An arginine projected from a helix of the target, an NTP pyrophosphohydrolase from unclassified Caudoviricetes, placing a positive charge beside a strip of hydrophobic side chains. A helical minibinder of 70 residues was modelled against this site. Every structure and outcome described here came from computation, and none from measurement.

Target sequence: MQLDEYQKLANEFATKDLPDDYAFTNGASEMGETMGKFAKYQRKFCMSLIDSIARCRNPKTGADLNLNQDVKKELGDELWQLQRKATVCGFSLNDLAKSNIDKLIDRAERNLICGEGDNR

Starting binder: SEEEEFEKKVKIIAENVDFLLEDKEGFLDIYLLITLTIIEGIPFSPSLEKIIDKFGKIVASGEHEKILSQ

Backbone model:
């Protein structure tokens, strides 16, 4: 499902019981929860993040299935909160995704320019 | 194509990933990139793998707590 399709569907639920400003008061803590689930799994099984994501995508053990379920819940909560903020501010999720990548590119290009022209 | 444009941009990000991960703003932007890659089910190119590996080592070591406290 594309991000903009998700945003449209999710907003049908959000208009039932929640005011527009709720997204900014409720969602601040969710970023750390997904990171925490991956970090705990990595430490317990001595795995890289990329291998941990692969196990999350294709669970092979009961611990992998628990990781999959935990990450699904936490990442889903993060995504819902992000779409609420985007919607309240009038942004599509696809535009935010493009903007994030462009921002990273801009910062990377400034580093290359500054590194070459930094009083050197 | 959109896929080729995405890979070109990801290559640039990967080539500069150590710099981008130095501060809170860049670290969180990389986190968002990785998060969206997972959500969309995007296959991991070598460039994406490098970004994820560098980011993951910072998280596994706990160093991300220092970066986020900036």
């Amino acid at each position: 499902m594309q991000l903009d399709e998700y945003q449209k569907l999710a907003n049908e639920f959000a208009t039932k019981d929640l005011p527009d400003d709720y997204a900014f008061t409720n969602g601040a803590s969710e970023m750390g929860e997904t990171m925490g689930k991956f970090a705990k799994y990595q430490r317990k099984f001595c795995m890289s993040l990329i291998d941990s994501i692969a196990r999350c995508r294709n669970p092979k053990t009961g611990a992998d299935l628990n990781l999959n379920q935990d990450v699904k819940k936490e990442l889903g909560d993060e995504l819902w909160q992000l779409q609420r903020k985007a919607t309240v501010c009038g942004f599509s999720l696809n535009d935010l995704a493009k903007s994030n990548i462009d921002k990273l590119i801009d910062r990377a290009e400034r580093n290359l320019i500054c590194g070459e022209g930094d009083n050197r | 194509s959109e896929e080729e444009e995405f890979e070109k941009k990801v290559k640039i990000i990967a080539e500069n990933v150590d710099f981008l991960l130095e501060d809170k703003e860049g670290f969180l932007d990389i986190y968002l990139l990785i998060t969206l890659t997972i959500i969309e089910g995007i296959p991991f190119s070598p460039s994406l793998e490098k970004i994820i590996d560098k980011f993951g080592k910072i998280v596994a070591s706990g160093e991300h707590e220092k970066i986020l406290s900036q």

The binder's first helix lay along target Ile101, Leu104 and Ile105, and binder Asp23 and Glu25 paired with the arginine, Arg107. Its second helix reached target Met31, Leu75 and Leu79, and its third covered target Leu49 and Ile50. Each round modified the current lead, the best design so far.

In round 1, p.Lys9Ser/p.Phe19Asn left computed binding about the same. Binder Ser9 still touched target Ile105 but gave up the lysine's contact with Ile101 and salt bridge to Asp102, while Asn19 lost the phenylalanine's hold on target Asn111. These interactions seemed dispensable in this combination. The starting design remained the current lead.

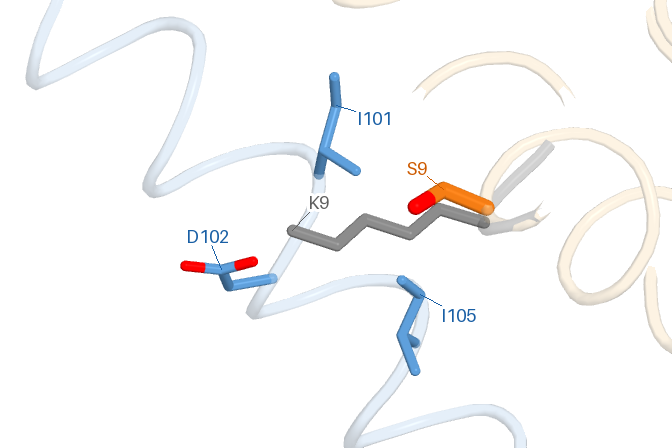
Binder p.Lys9Ser, with the old side chain in gray, the new in orange, and target Ile101, Asp102 and Ile105 in blue. The close-ups each come from a single predicted structure, whose polar contacts are dashed; the discussion ignores those that don't recur across predictions.

Round 2 introduced p.Glu25Gln/p.Ile30Lys, which was predicted to destabilize the complex severely. Binder Glu25 had formed salt bridges with target Lys103 and Arg107, and Ile30 had rested against target Leu104. The variant could not be placed reliably. Removing an acid and adding a lysine near basic residues probably suited this surface poorly, although neither substitution was tested alone.

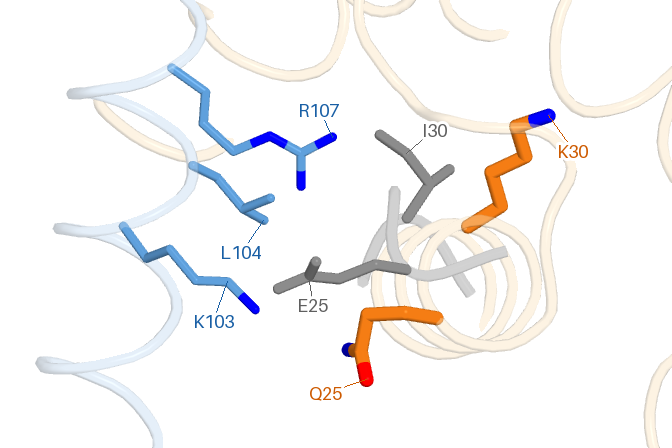
Binder p.Glu25Gln/p.Ile30Lys with target Lys103, Leu104 and Arg107.

With p.Ile38Lys in round 3, computed binding went down sharply. Binder Ile38 had lain against target Ile53, and no dependable arrangement emerged for the variant. A likely cause was the cost of putting a charged amine into a hydrophobic contact.

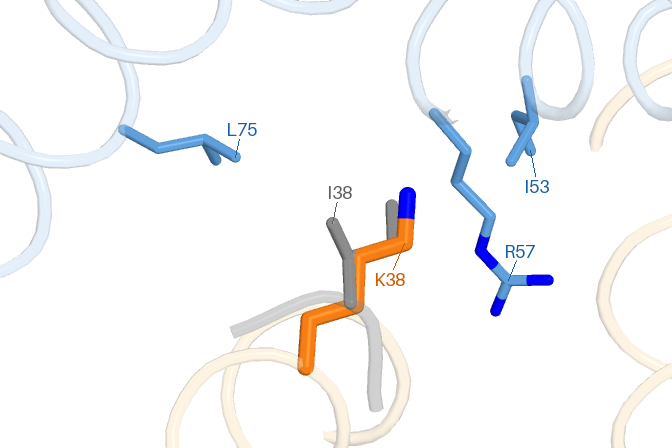
Binder p.Ile38Lys near target Ile53, Arg57 and Leu75.

The p.Leu20Ile variant of round 4 ranked level with the current lead and was not kept. Like leucine, binder Ile20 met target Leu104, Arg107 and Ala108, suggesting that either hydrophobic shape fitted. Some packing against target Lys103 and Ile101 disappeared elsewhere without evident cost.

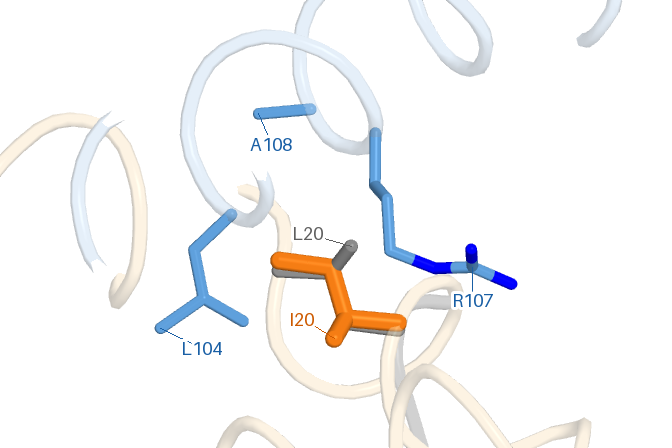
Binder p.Leu20Ile with target Leu104, Arg107 and Ala108.

In round 5, p.Lys9Phe/p.Asn16Phe was predicted to impair binding greatly. Binder Phe9 still met target Ile101 and Ile105 but could not pair with Asp102. Binder Phe16 kept target Ala108 and reached Leu112, but lost the hydrogen bond to Asn111. Since round 1 had tolerated losing the salt bridge, aromatic bulk or the missing hydrogen bond seemed likelier explanations.

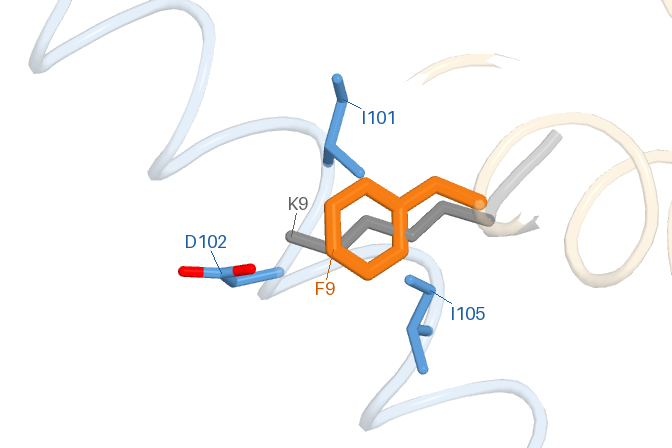
Binder p.Lys9Phe beside target Ile101, Asp102 and Ile105.

Round 6 brought p.Leu28Gln/p.Leu36Phe, which was predicted to improve binding and became the current lead. Binder Gln28 touched target Met31, as leucine had. Whereas binder Leu36 had reached only target Ala97, Phe36 also met Leu3 and Leu82. Elsewhere, binder Val59 and Ala60 gained contacts with target Ala39 and Gln42, respectively, and binder Ile42 lost a backbone hydrogen bond to target Arg57. The larger ring plausibly filled a hydrophobic recess, but its contribution was not isolated.

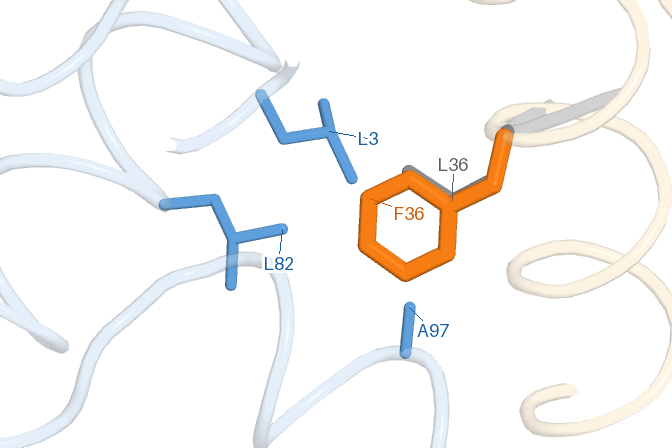
Binder p.Leu36Phe among target Leu3, Leu82 and Ala97.

Computed binding held steady with p.Phe6His/p.Phe19Asp in round 7, and the pair was set aside. Binder His6 preserved the contact with target Ile101. Binder Asp19 only grazed target Asn111, against which the phenylalanine had rested, and binder Asn16 lost its hydrogen bond to that residue.

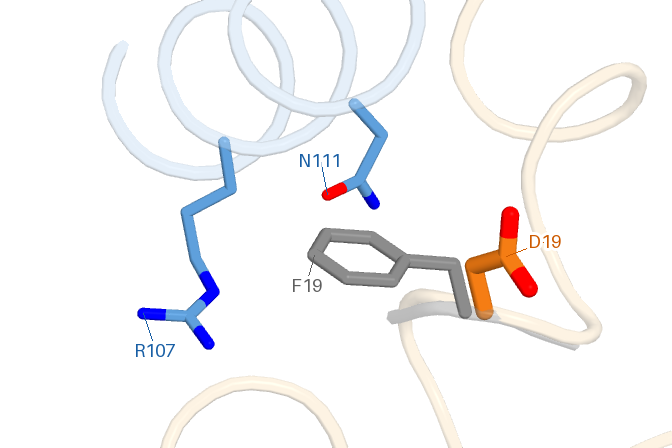
Binder p.Phe19Asp with target Arg107 and Asn111.

Round 8 tested p.Phe19Asp alone, and it ranked worse. Again the packing against target Asn111 faded and the hydrogen bond from binder Asn16 disappeared. Binder His6 may have offset these losses in round 7, though the contacts did not show how.

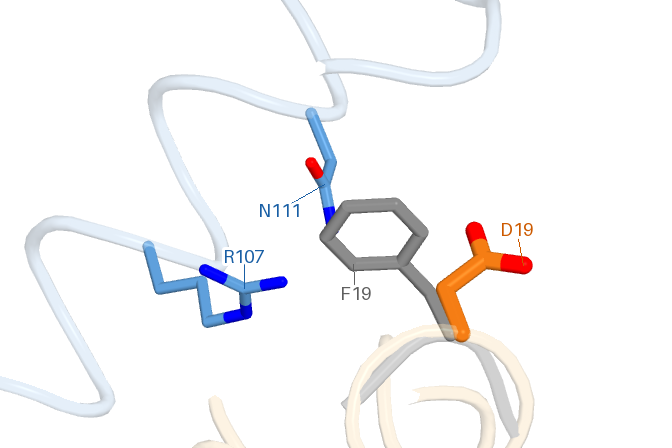
Binder p.Phe19Asp beside target Arg107 and Asn111.

In round 9, p.Tyr31Thr was predicted to stabilize the complex and was carried forward. Binder Tyr31 had touched target Met31 and Met35 and hydrogen-bonded to Glu78, whereas Thr31 kept only Met31. However, binder Ile34 now met target Met35, and binder Val59 shifted from target Met35 to Met31 and gained a backbone hydrogen bond to Arg43. The smaller side chain apparently let neighboring residues settle into a better fit, outweighing its own lost interactions.

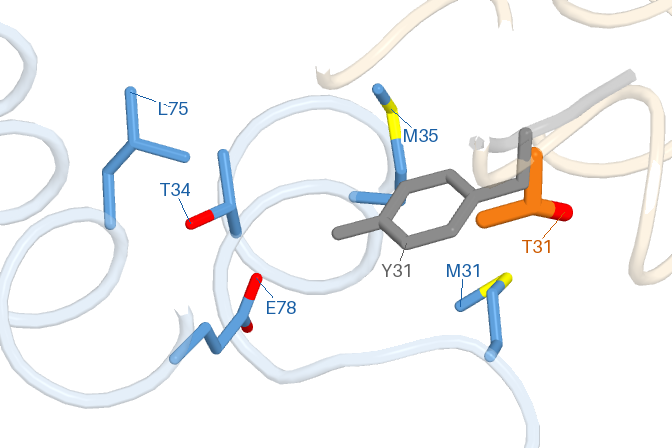
Binder p.Tyr31Thr with target Met31, Thr34, Met35, Leu75 and Glu78.

Round 10, p.Ile34Met/p.Ile42Val, made no appreciable difference to predicted binding, so the current lead stood. Binder Met34 retained the contact with target Met35, and Val42, like the isoleucine, merely brushed target Arg57. Binder Ile38 gained target Met35 and Phe38, and binder Phe44 gained target Ile50, so additional contacts did not guarantee a better rank.

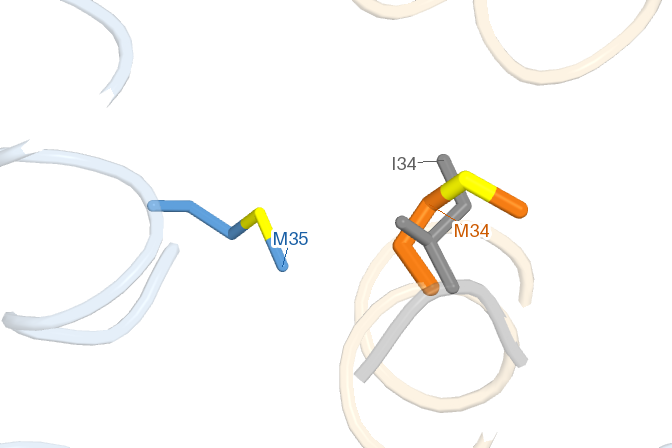
Binder p.Ile34Met next to target Met35.

The round 11 variant, p.Leu20Gln/p.Asp23Ser, ranked far worse. Binder Leu20 had nestled against target Leu104, Arg107 and Ala108, while Asp23 had formed a salt bridge with that arginine. The variant's position was too uncertain to interpret. Losing hydrophobic packing, charge pairing or both could have been responsible.

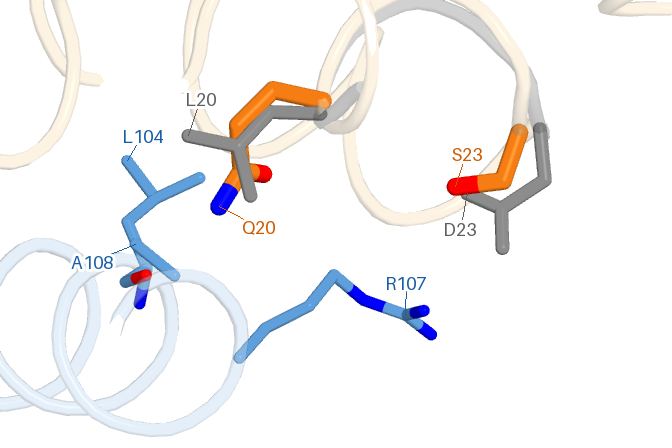
Binder p.Leu20Gln/p.Asp23Ser, overlaid on the earlier design's pose, with target Leu104, Arg107 and Ala108.

With p.Ile39Leu in round 12, computed binding went down. Binder Leu39 kept target Leu75 and Leu79 and added Leu3. Meanwhile, target Met31 lost contact with binder Thr31, Val59 and His64, gaining only Thr35. Moving the side-chain branch may have shifted how the binder sat, even with hydrophobic character conserved.

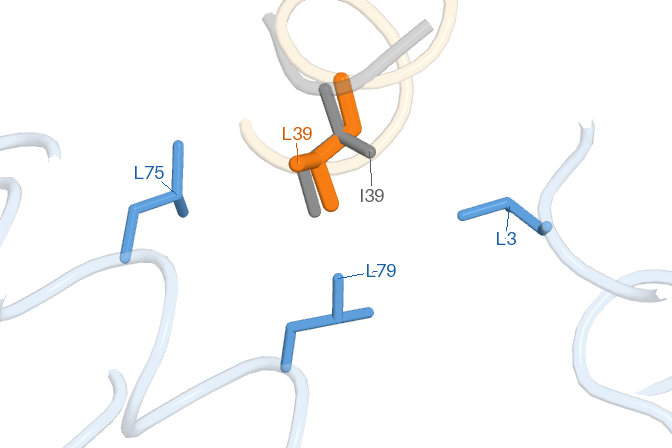
Binder p.Ile39Leu among target Leu3, Leu75 and Leu79.

In round 13, p.Gln28Arg/p.Phe44Gly was predicted to destabilize the complex greatly. Binder Gln28 had scarcely reached target Glu30, whereas Phe44 had covered target Ile53 and Arg57. No trustworthy placement resulted. Glycine removed the ring and may have loosened its loop, but an effect of the new arginine could not be excluded.

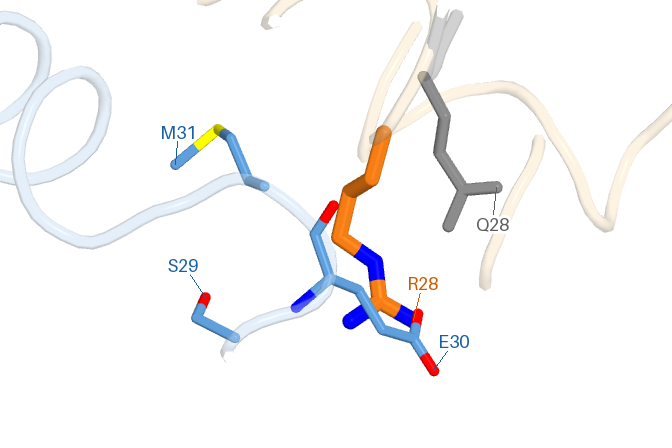
Binder p.Gln28Arg, overlaid on the earlier design's pose, with target Ser29, Glu30 and Met31.

Round 14 tried p.Asp23Glu, which was predicted to impair binding. The salt bridge to target Arg107 survived, but binder Val59 and His64 lost contact with target Met31. Accommodating the extra methylene group perhaps displaced the binder; the local contacts alone did not explain the decline.

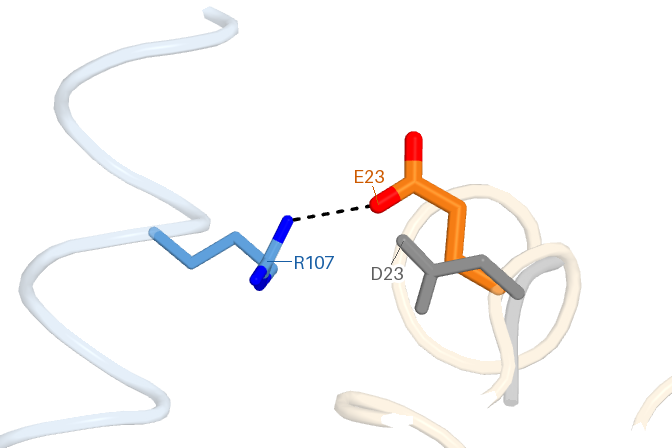
Binder p.Asp23Glu beside target Arg107.

For p.Ile52Val in round 15, computed binding went down steeply. Binder Ile52 had lain against target Leu49 and Ile50, and the variant had no well-defined position on the target. Valine, one carbon smaller, may have underfilled this patch or weakened the binder's own helix packing.

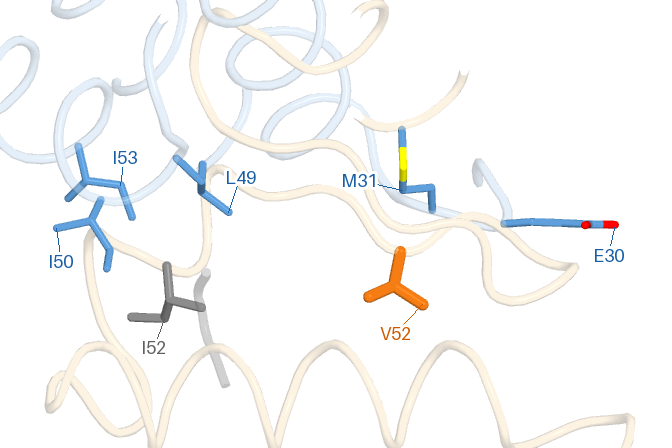
Binder p.Ile52Val, overlaid on the earlier design's pose, with target Glu30, Met31, Leu49, Ile50 and Ile53.

In round 16, p.Phe19Leu/p.Gly56Ser ranked far worse. Binder Phe19 had leaned on target Arg107 and Asn111, and Gly56 had made a backbone hydrogen bond to target Gln42. The variant yielded no reliable geometry. Because earlier replacements of Phe19 had been less damaging, crowding by serine was a plausible but unproven cause.

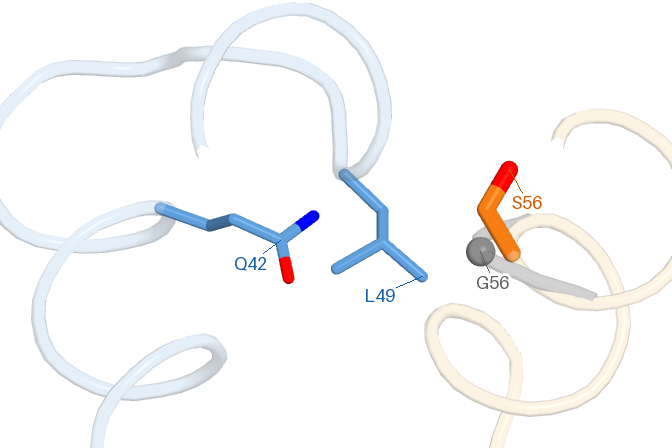
Binder p.Gly56Ser near target Gln42 and Leu49.

The best design overall was that of round 9, which carried p.Leu28Gln/p.Tyr31Thr/p.Leu36Phe. It ranked far better than the starting binder, and its interface was predicted with confidence.

Final binder: SEEEEFEKKVKIIAENVDFLLEDKEGFQDITLLITFTIIEGIPFSPSLEKIIDKFGKIVASGEHEKILSQ

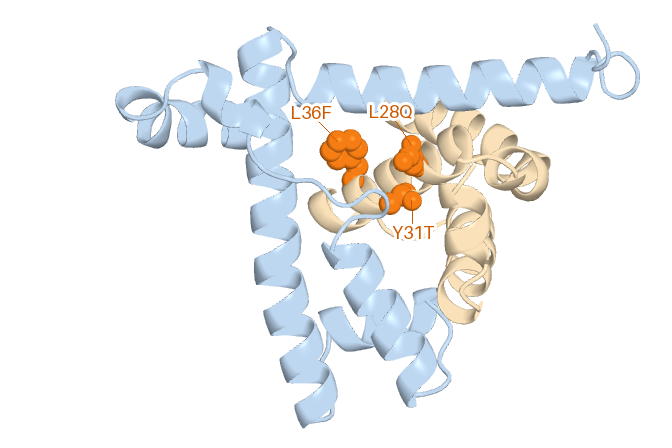
The whole final complex, with the target in pale blue, the binder in pale orange and side chains that differ from the start as orange spheres.

For this target, the predictions favored closely fitted hydrophobic side chains bordered by acids. On the binder, that meant leucine or isoleucine at position 20 against target Leu104, and isoleucines at 38, 39 and 52 against target Ile53, Leu75/Leu79 and Leu49/Ile50, respectively. Threonine was preferred to tyrosine at binder position 31, and aspartate to glutamate at 23, opposite target Arg107. Paired substitutions gave less direct support for binder Phe36 by target Leu3 and Leu82, Glu25 by target Lys103 and Arg107, and retention of binder Asn16, Ile30, Phe44 and Gly56.

The predictions disfavored lysine in the hydrophobic contacts of the binder's second helix, aromatic rings at both positions 9 and 16, and aspartate alone at 19. They also argued against assuming that conservative substitutions were safe, since small changes in length or branching at binder positions 23, 39 and 52 each lowered computed binding.